The target is a bacterial DUF5069 domain-containing protein: MPNVPGLRSPYEAVRGFVYLPRMLDKLRLHARGALHPDFVNNLGKAFDDRCCQYLGIKYDELRIWVLGNPAVTDEEVMVWAEARGRKLSTNDIEIWNGFMTKRGWRDEANEVLLRRLKENALGPEAGVDTMFDYIEVDEGRPARRQAL

The starting design is a 93-residue minibinder: SDWFAGLSREEKFERLLEFAAEYKENRDIVKDAAHEFIKQMVREGRIEPLPGKEDASVADLLQYLDDNGLIDEFADFFDDFMDNPNKYGVDGR

In silico complex, binder last:
């Protein structure tokens, strides 16, 4: 996978809420022509769509607002999302993080994960048990299980 | 999205091959969609399980579907898949 400067790990969080920083990086990188084409077809879909649905917002509204306010921080995006969608409790954030960081492990996405591992010649030694870990290794970061 | 509007079966086949050849993620999308569609068709008793390997190429998968007369139906499925990958447990990056 080509390196994409400025693209944070899906494990990166704002107020403990994982993935949102990465979603913001993708939409900003795309707007300035710096996002690798491999990412473009899934913008606002897949994990992006799960994130927006969980926050109770629409991806297109987020994109328009963020691009119209280029200096906003991750924290300010969370404040905006709360005002337009739903306010997340600590429990909501824990449930989101649990689902996202374990996606691909003992669930319906495992088949896709296994196909990705095979296609990329990643054996058990890679320590990739989840889609997030696959993204880490594919983008040149260590898998979380390897760090243990 | 009218990905396949006005296309013949053969043109749909070629459009999918061309899309898959452009980028790694496009190839992955077509493979994921084809595997999911084949699973559904097998579950419904309409075709036999894909013979051979889980690492079949896009060309192999599409040929299998064409051999079973399913390219037109797969194109309709793919259109939905592209718009709704979460429905099929495909999360992207």

The site is largely helical and rich in charge. The binder's second helix runs along target Glu111, Arg115, Arg116 and Glu119, with its first residues near target Asp38. The binder's C-terminal loop reaches target Arg50 and Arg103, ending beside the target's acidic Asp138 and Glu139. All structures and binding changes here are computed, not measured in the lab.

Let's talk about trial 1, His35Asn/Gly92Val. It is predicted to hurt binding. Binder position 35 still rests against target Arg115, while valine in the C-terminal loop only grazes the target, as glycine did. The contacts offer no clear explanation, and the starting sequence remains the working design.

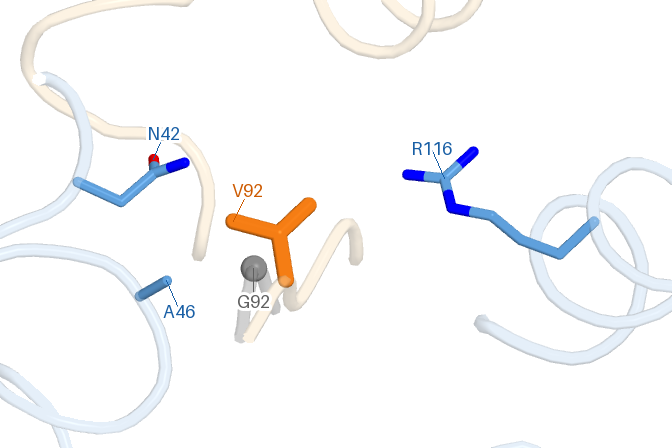
Gly92Val, with the old residue in gray, the new side chain in orange, and target Asn42, Ala46 and Arg116 in blue. Dashes in these pictures mark polar contacts in a single prediction; some don't hold up in repeat predictions, and the text doesn't count them.

In trial 2, our calculations indicate that Lys24Arg/Ile29Met favors complex formation. At the start of helix 2, arginine keeps lysine's salt bridge to target Asp138, adds one to target Asp38 and touches target Met1, though the hydrogen bond to target Asn120 goes. Its broad charged group plausibly suits these acidic neighbors. Binder position 29 makes little contact either way. Both substitutions enter the working design.

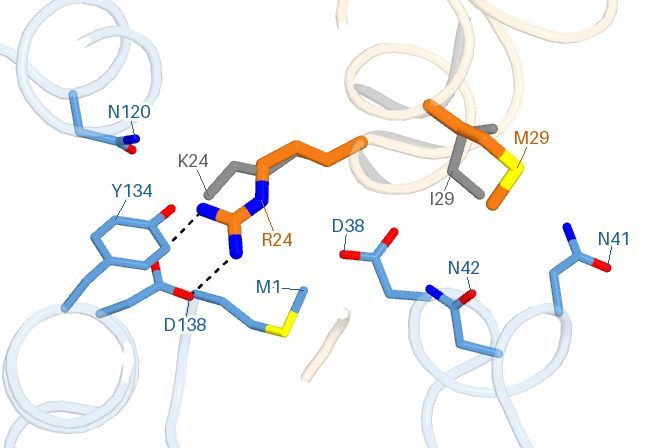
Lys24Arg/Ile29Met near target Met1, Asp38, Asn41, Asn42 and Asp138.

The short version for trial 3, Asp32Glu/His35Phe/Gly89Ala: worse predicted binding. In helix 2, binder Asp32 pairs with both target Arg115 and Arg116, whereas the longer glutamate pairs only with the former. Phenylalanine stays against target Arg115, and the loop alanine adds contact with target Glu108 and Ala109. The lost salt bridge may outweigh the added packing.

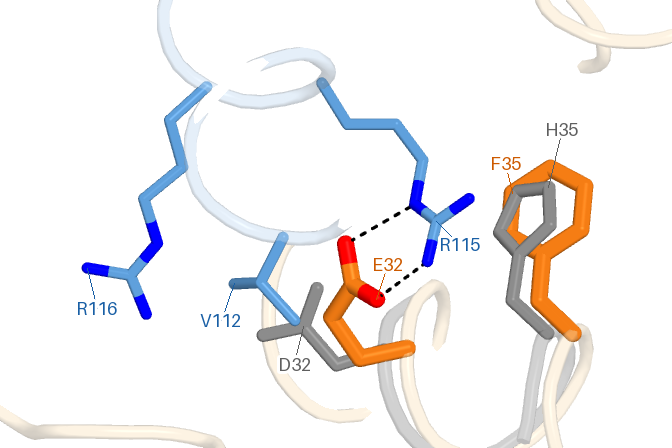
Asp32Glu/His35Phe beside target Val112, Arg115 and Arg116.

For Phe19Tyr/Tyr23Phe/Arg24Tyr, trial 4, modelled binding is much lower. Binder Tyr19, in helix 1, gains a hydrogen bond to target Asn41, and binder Phe23 stays against target Pro37. Binder Tyr24 keeps its backbone hydrogen bond but loses the salt bridges to target Asp38 and Asp138, probably the main cost.

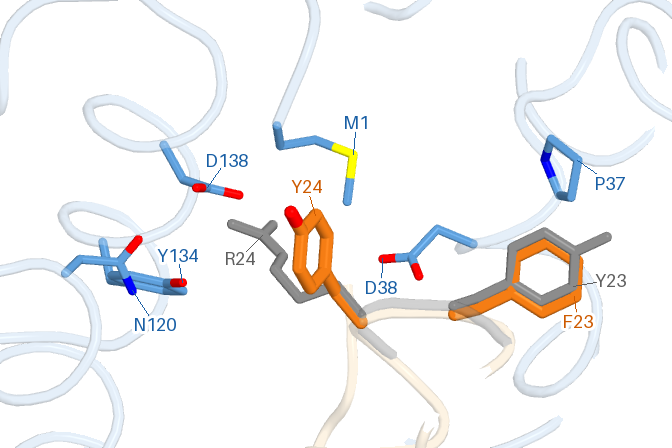
Tyr23Phe/Arg24Tyr with target Pro37, Asp38 and Asp138.

Trial 5 brings us to Phe19Tyr/Arg24Phe. It is predicted to hurt binding greatly. Again a neutral ring gives up arginine's salt bridges and its contact with target Met1. Such a drop therefore does not require Tyr23Phe, although Phe19Tyr appears in both trials and could contribute.

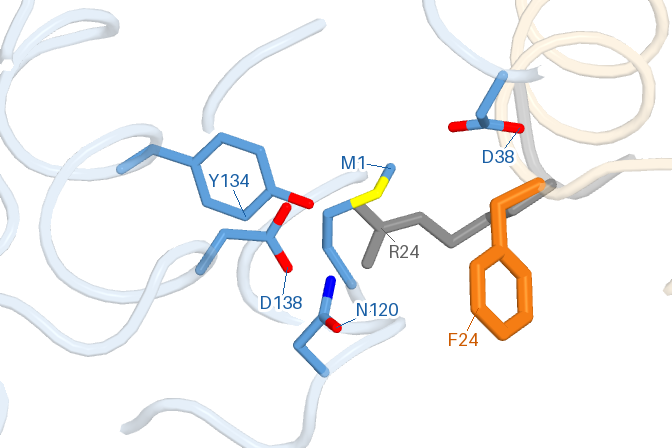
Arg24Phe with target Met1, Asp38 and Asp138.

Calculations for trial 6 indicate that Phe19Asp/Glu25Asp is roughly neutral toward complex formation. Binder position 19 loses only a glancing contact with target Asn41, suggesting that its ring matters little to the interface. In helix 2, binder Asp25 reproduces glutamate's contacts with target Asp38 and Asn42. Neither substitution is kept.

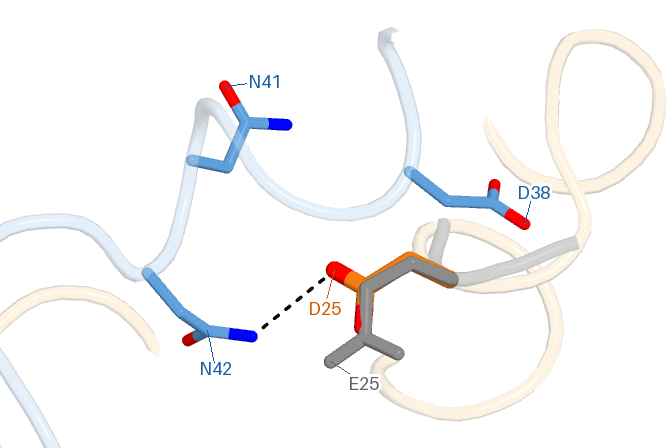
Glu25Asp beside target Asp38, Asn41 and Asn42.

In brief, for Tyr23Glu/Arg93Thr in trial 7, expected binding is worse. Binder Glu23 still touches target Pro37 but brings negative charge near target Asp38. At the binder's C-terminus, threonine forfeits salt bridges to target Asp38, Asp138 and Glu139. Both changes seem poorly matched to this acidic surface.

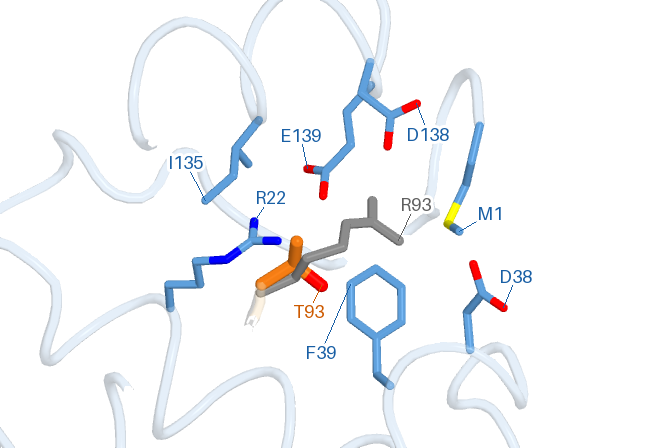
Arg93Thr among target Asp38, Phe39, Ile135, Asp138 and Glu139.

For Pro85Gly/Arg93Tyr, trial 8, computed binding is far lower. Glycine removes proline's packing against target Lys45 and Ala46, and tyrosine cannot replace the terminal salt bridges. Binder Asp91 also loses its backbone hydrogen bond to target Phe47, perhaps because a more flexible loop sits less securely.

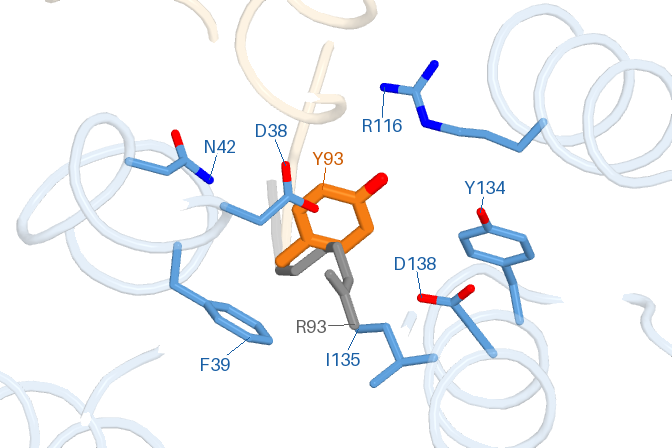
Arg93Tyr among target Asp38, Phe39, Ile135 and Asp138.

Let's consider trial 9, Glu25Lys/Asp55Glu/Pro85Met. It is predicted to weaken binding. Binder Glu55, in a loop, gains a salt bridge to target Lys118. However, binder Lys25 loses the hydrogen bond to target Asn42, and binder Met85 touches target Lys45 but no longer target Ala46. The separate effects cannot be untangled, and the working design stands.

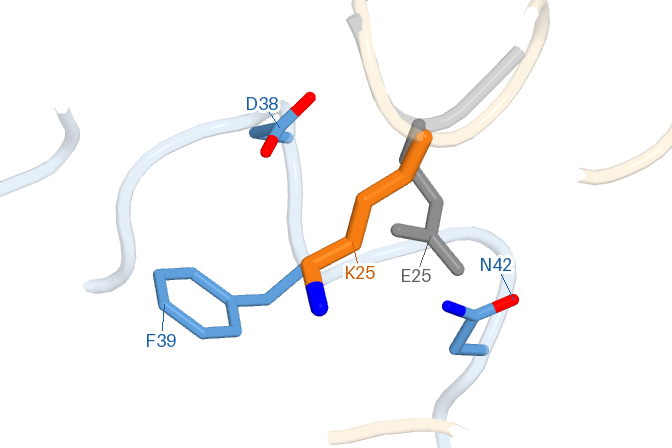
Glu25Lys beside target Asp38, Phe39 and Asn42.

In trial 10, our calculations indicate that Asp28Tyr/Asp60Gln promotes complex formation. Binder Asp28, in helix 2, forms a salt bridge with target Arg116 but lies near the like-charged target Glu119. Tyrosine packs against both and hydrogen-bonds to target Asn120, plausibly relieving repulsion while improving the fit. Binder position 60, in helix 3, has no lasting target contact before or after. Both substitutions are carried forward, even though binder Arg24 loses its bridge to target Asp38 and binder Glu25 its bond to target Asn42.

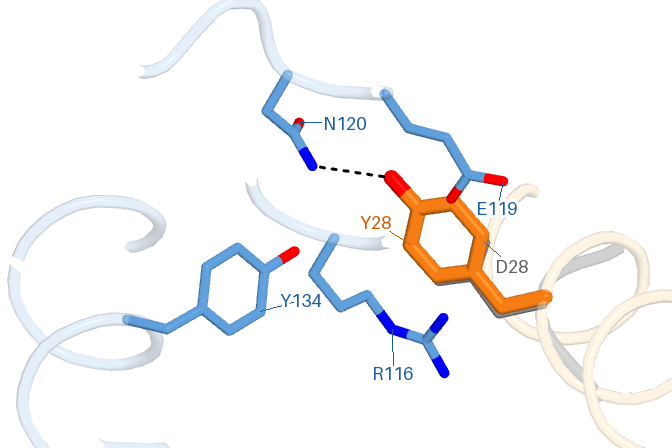
Asp28Tyr with target Arg116, Glu119, Asn120 and Tyr134.

The short version for trial 11, Tyr28Ala/Asn86Arg/Arg93Met: much worse predicted binding. Alanine no longer reaches target Glu119 or Asn120, and methionine loses the bridges to target Asp138 and Glu139. In the loop, binder Arg86 pairs with target Asp49, but gives up hydrogen bonds to target Ala46 and Arg50 and puts positive charge beside the latter. Any of the three could contribute.

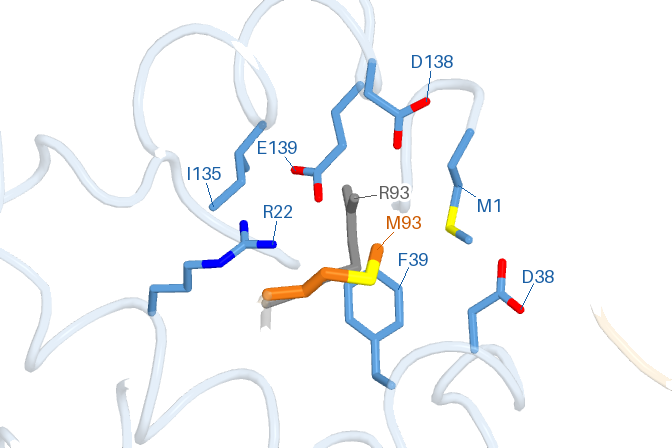
Arg93Met among target Arg22, Phe39, Asp138 and Glu139.

For Tyr28Val/Asp32Asn, trial 12, modelled binding is sharply lower. Valine retains packing against target Arg116 and Glu119 but lacks the hydrogen bond to target Asn120. Asparagine trades salt bridges with target Arg115 and Arg116 for a hydrogen bond to the former and contact with target Val112. Since it is about the size of aspartate, charge may be what counts here.

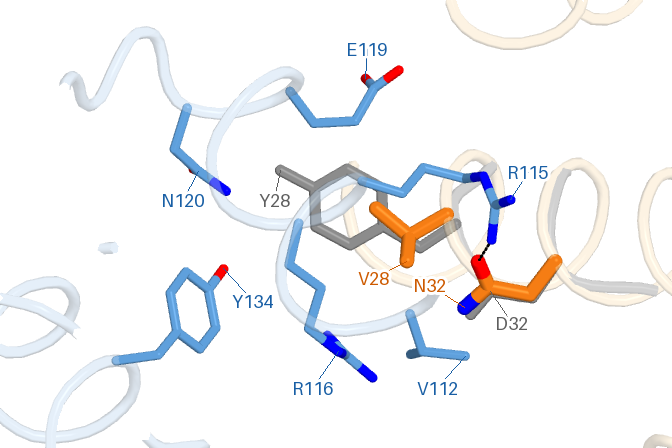
Tyr28Val/Asp32Asn along target Arg115, Arg116, Glu119 and Asn120.

Let's turn to trial 13, Asp32Asn/Asn86Asp/Arg93Gln. It is predicted to hurt binding severely. Binder positions 32 and 93 both lose their salt bridges, and glutamine's new hydrogen bonds to target Asp38 and Asn42 apparently do not compensate. Binder Asp86 also loses asparagine's hold on target Ala46 and Arg50 and sits near the like-charged target Asp49.

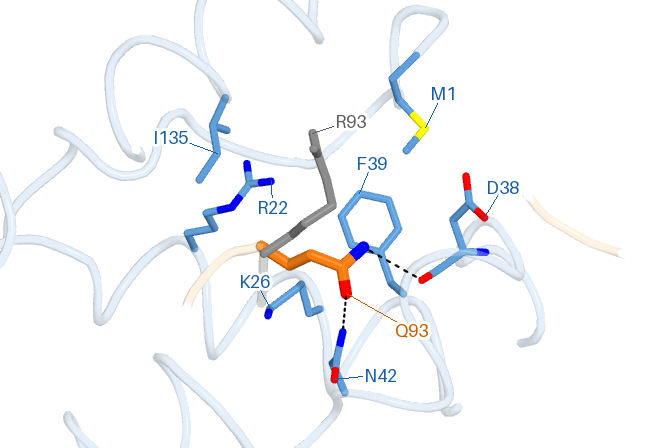
Arg93Gln among target Arg22, Lys26, Asp38, Phe39 and Asn42.

Calculations for trial 14 indicate that Tyr28Phe/Glu54Arg disfavors complex formation. Phenylalanine preserves the ring packing but has no hydroxyl to offer target Asn120. This suggests that the hydrogen bond matters, although binder Arg54, in a loop, newly contacts target Leu114 and Arg115 and may also affect the result.

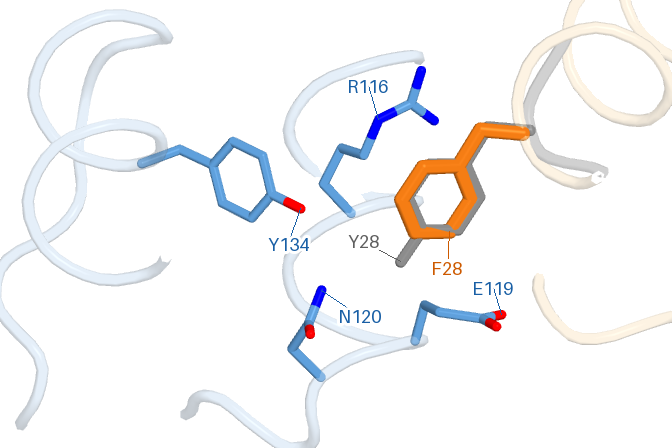
Tyr28Phe with target Arg116, Glu119 and Asn120.

In brief, for Glu25Arg/Arg93Val in trial 15, expected binding is weaker. Binder Arg25 keeps the existing contacts with target Asp38. Valine touches only target Asn42, losing the terminal salt bridges and the backbone hydrogen bonds to target Arg22 and Lys26, which makes it the likelier cause. The working design is unchanged.

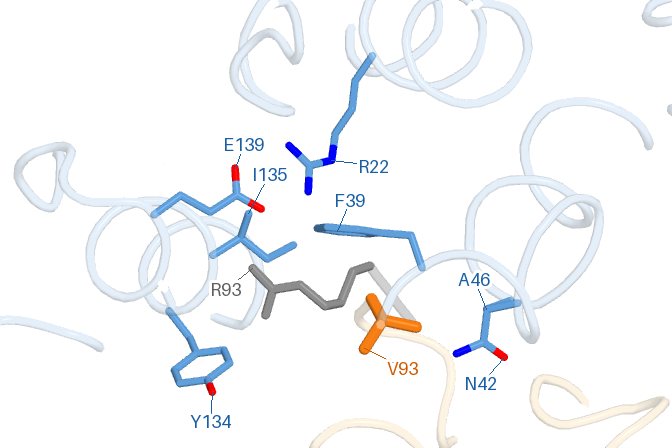
Arg93Val among target Arg22, Phe39, Asn42 and Glu139.

For Glu14Lys/Lys53Met/Met82Phe, trial 16, predicted binding is higher. In helix 4, binder Phe82 keeps the backbone hydrogen bond to target Lys45 and adds packing against target Asn41, while binder Arg93 gains contact with target Ile135. The ring may fill the space better. Binder positions 14 and 53 have no stable target contact before or after, but their charge changes could act indirectly. All three substitutions are kept.

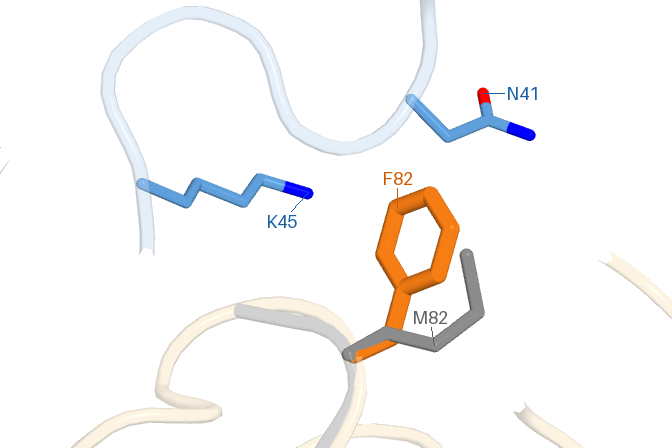
Met82Phe beside target Asn41 and Lys45.

The best design overall carries Glu14Lys/Lys24Arg/Asp28Tyr/Ile29Met/Lys53Met/Asp60Gln/Met82Phe. It is predicted to bind far better than the starting design, with a confidently modelled interface.

Its sequence is: SDWFAGLSREEKFKRLLEFAAEYRENRYMVKDAAHEFIKQMVREGRIEPLPGMEDASVAQLLQYLDDNGLIDEFADFFDDFFDNPNKYGVDGR

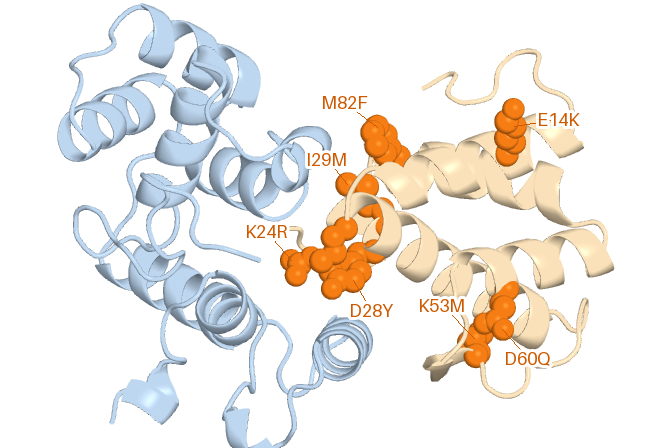
The final complex, with the target in pale blue, the binder in pale orange, and side chains that differ from the start as orange spheres.

What does this target want from a binder? Along helix 2, the predictions favor arginine at 24 facing target Asp138, tyrosine at 28 offering both a ring and a hydroxyl, and aspartate at 32 pairing with target Arg115 and Arg116. Binder Lys31 and Lys39, never varied, complement target Glu119 and Glu111. Toward the C-terminus, they favor phenylalanine at 82 and proline at 85 for packing, neutral asparagine at 86 for hydrogen bonding, and arginine at 93 for target Asp138 and Glu139. Binder Asp91, also unvaried, pairs with target Arg50 and Arg103.

These preferences are inferences, since every trial combines substitutions. The predictions argue against aromatic rings at binder position 24, uncharged residues at 93, lengthening or neutralizing the aspartate at 32, replacing the tyrosine at 28 or the proline at 85, and placing a charge at 23 or 86 beside a like charge on the target.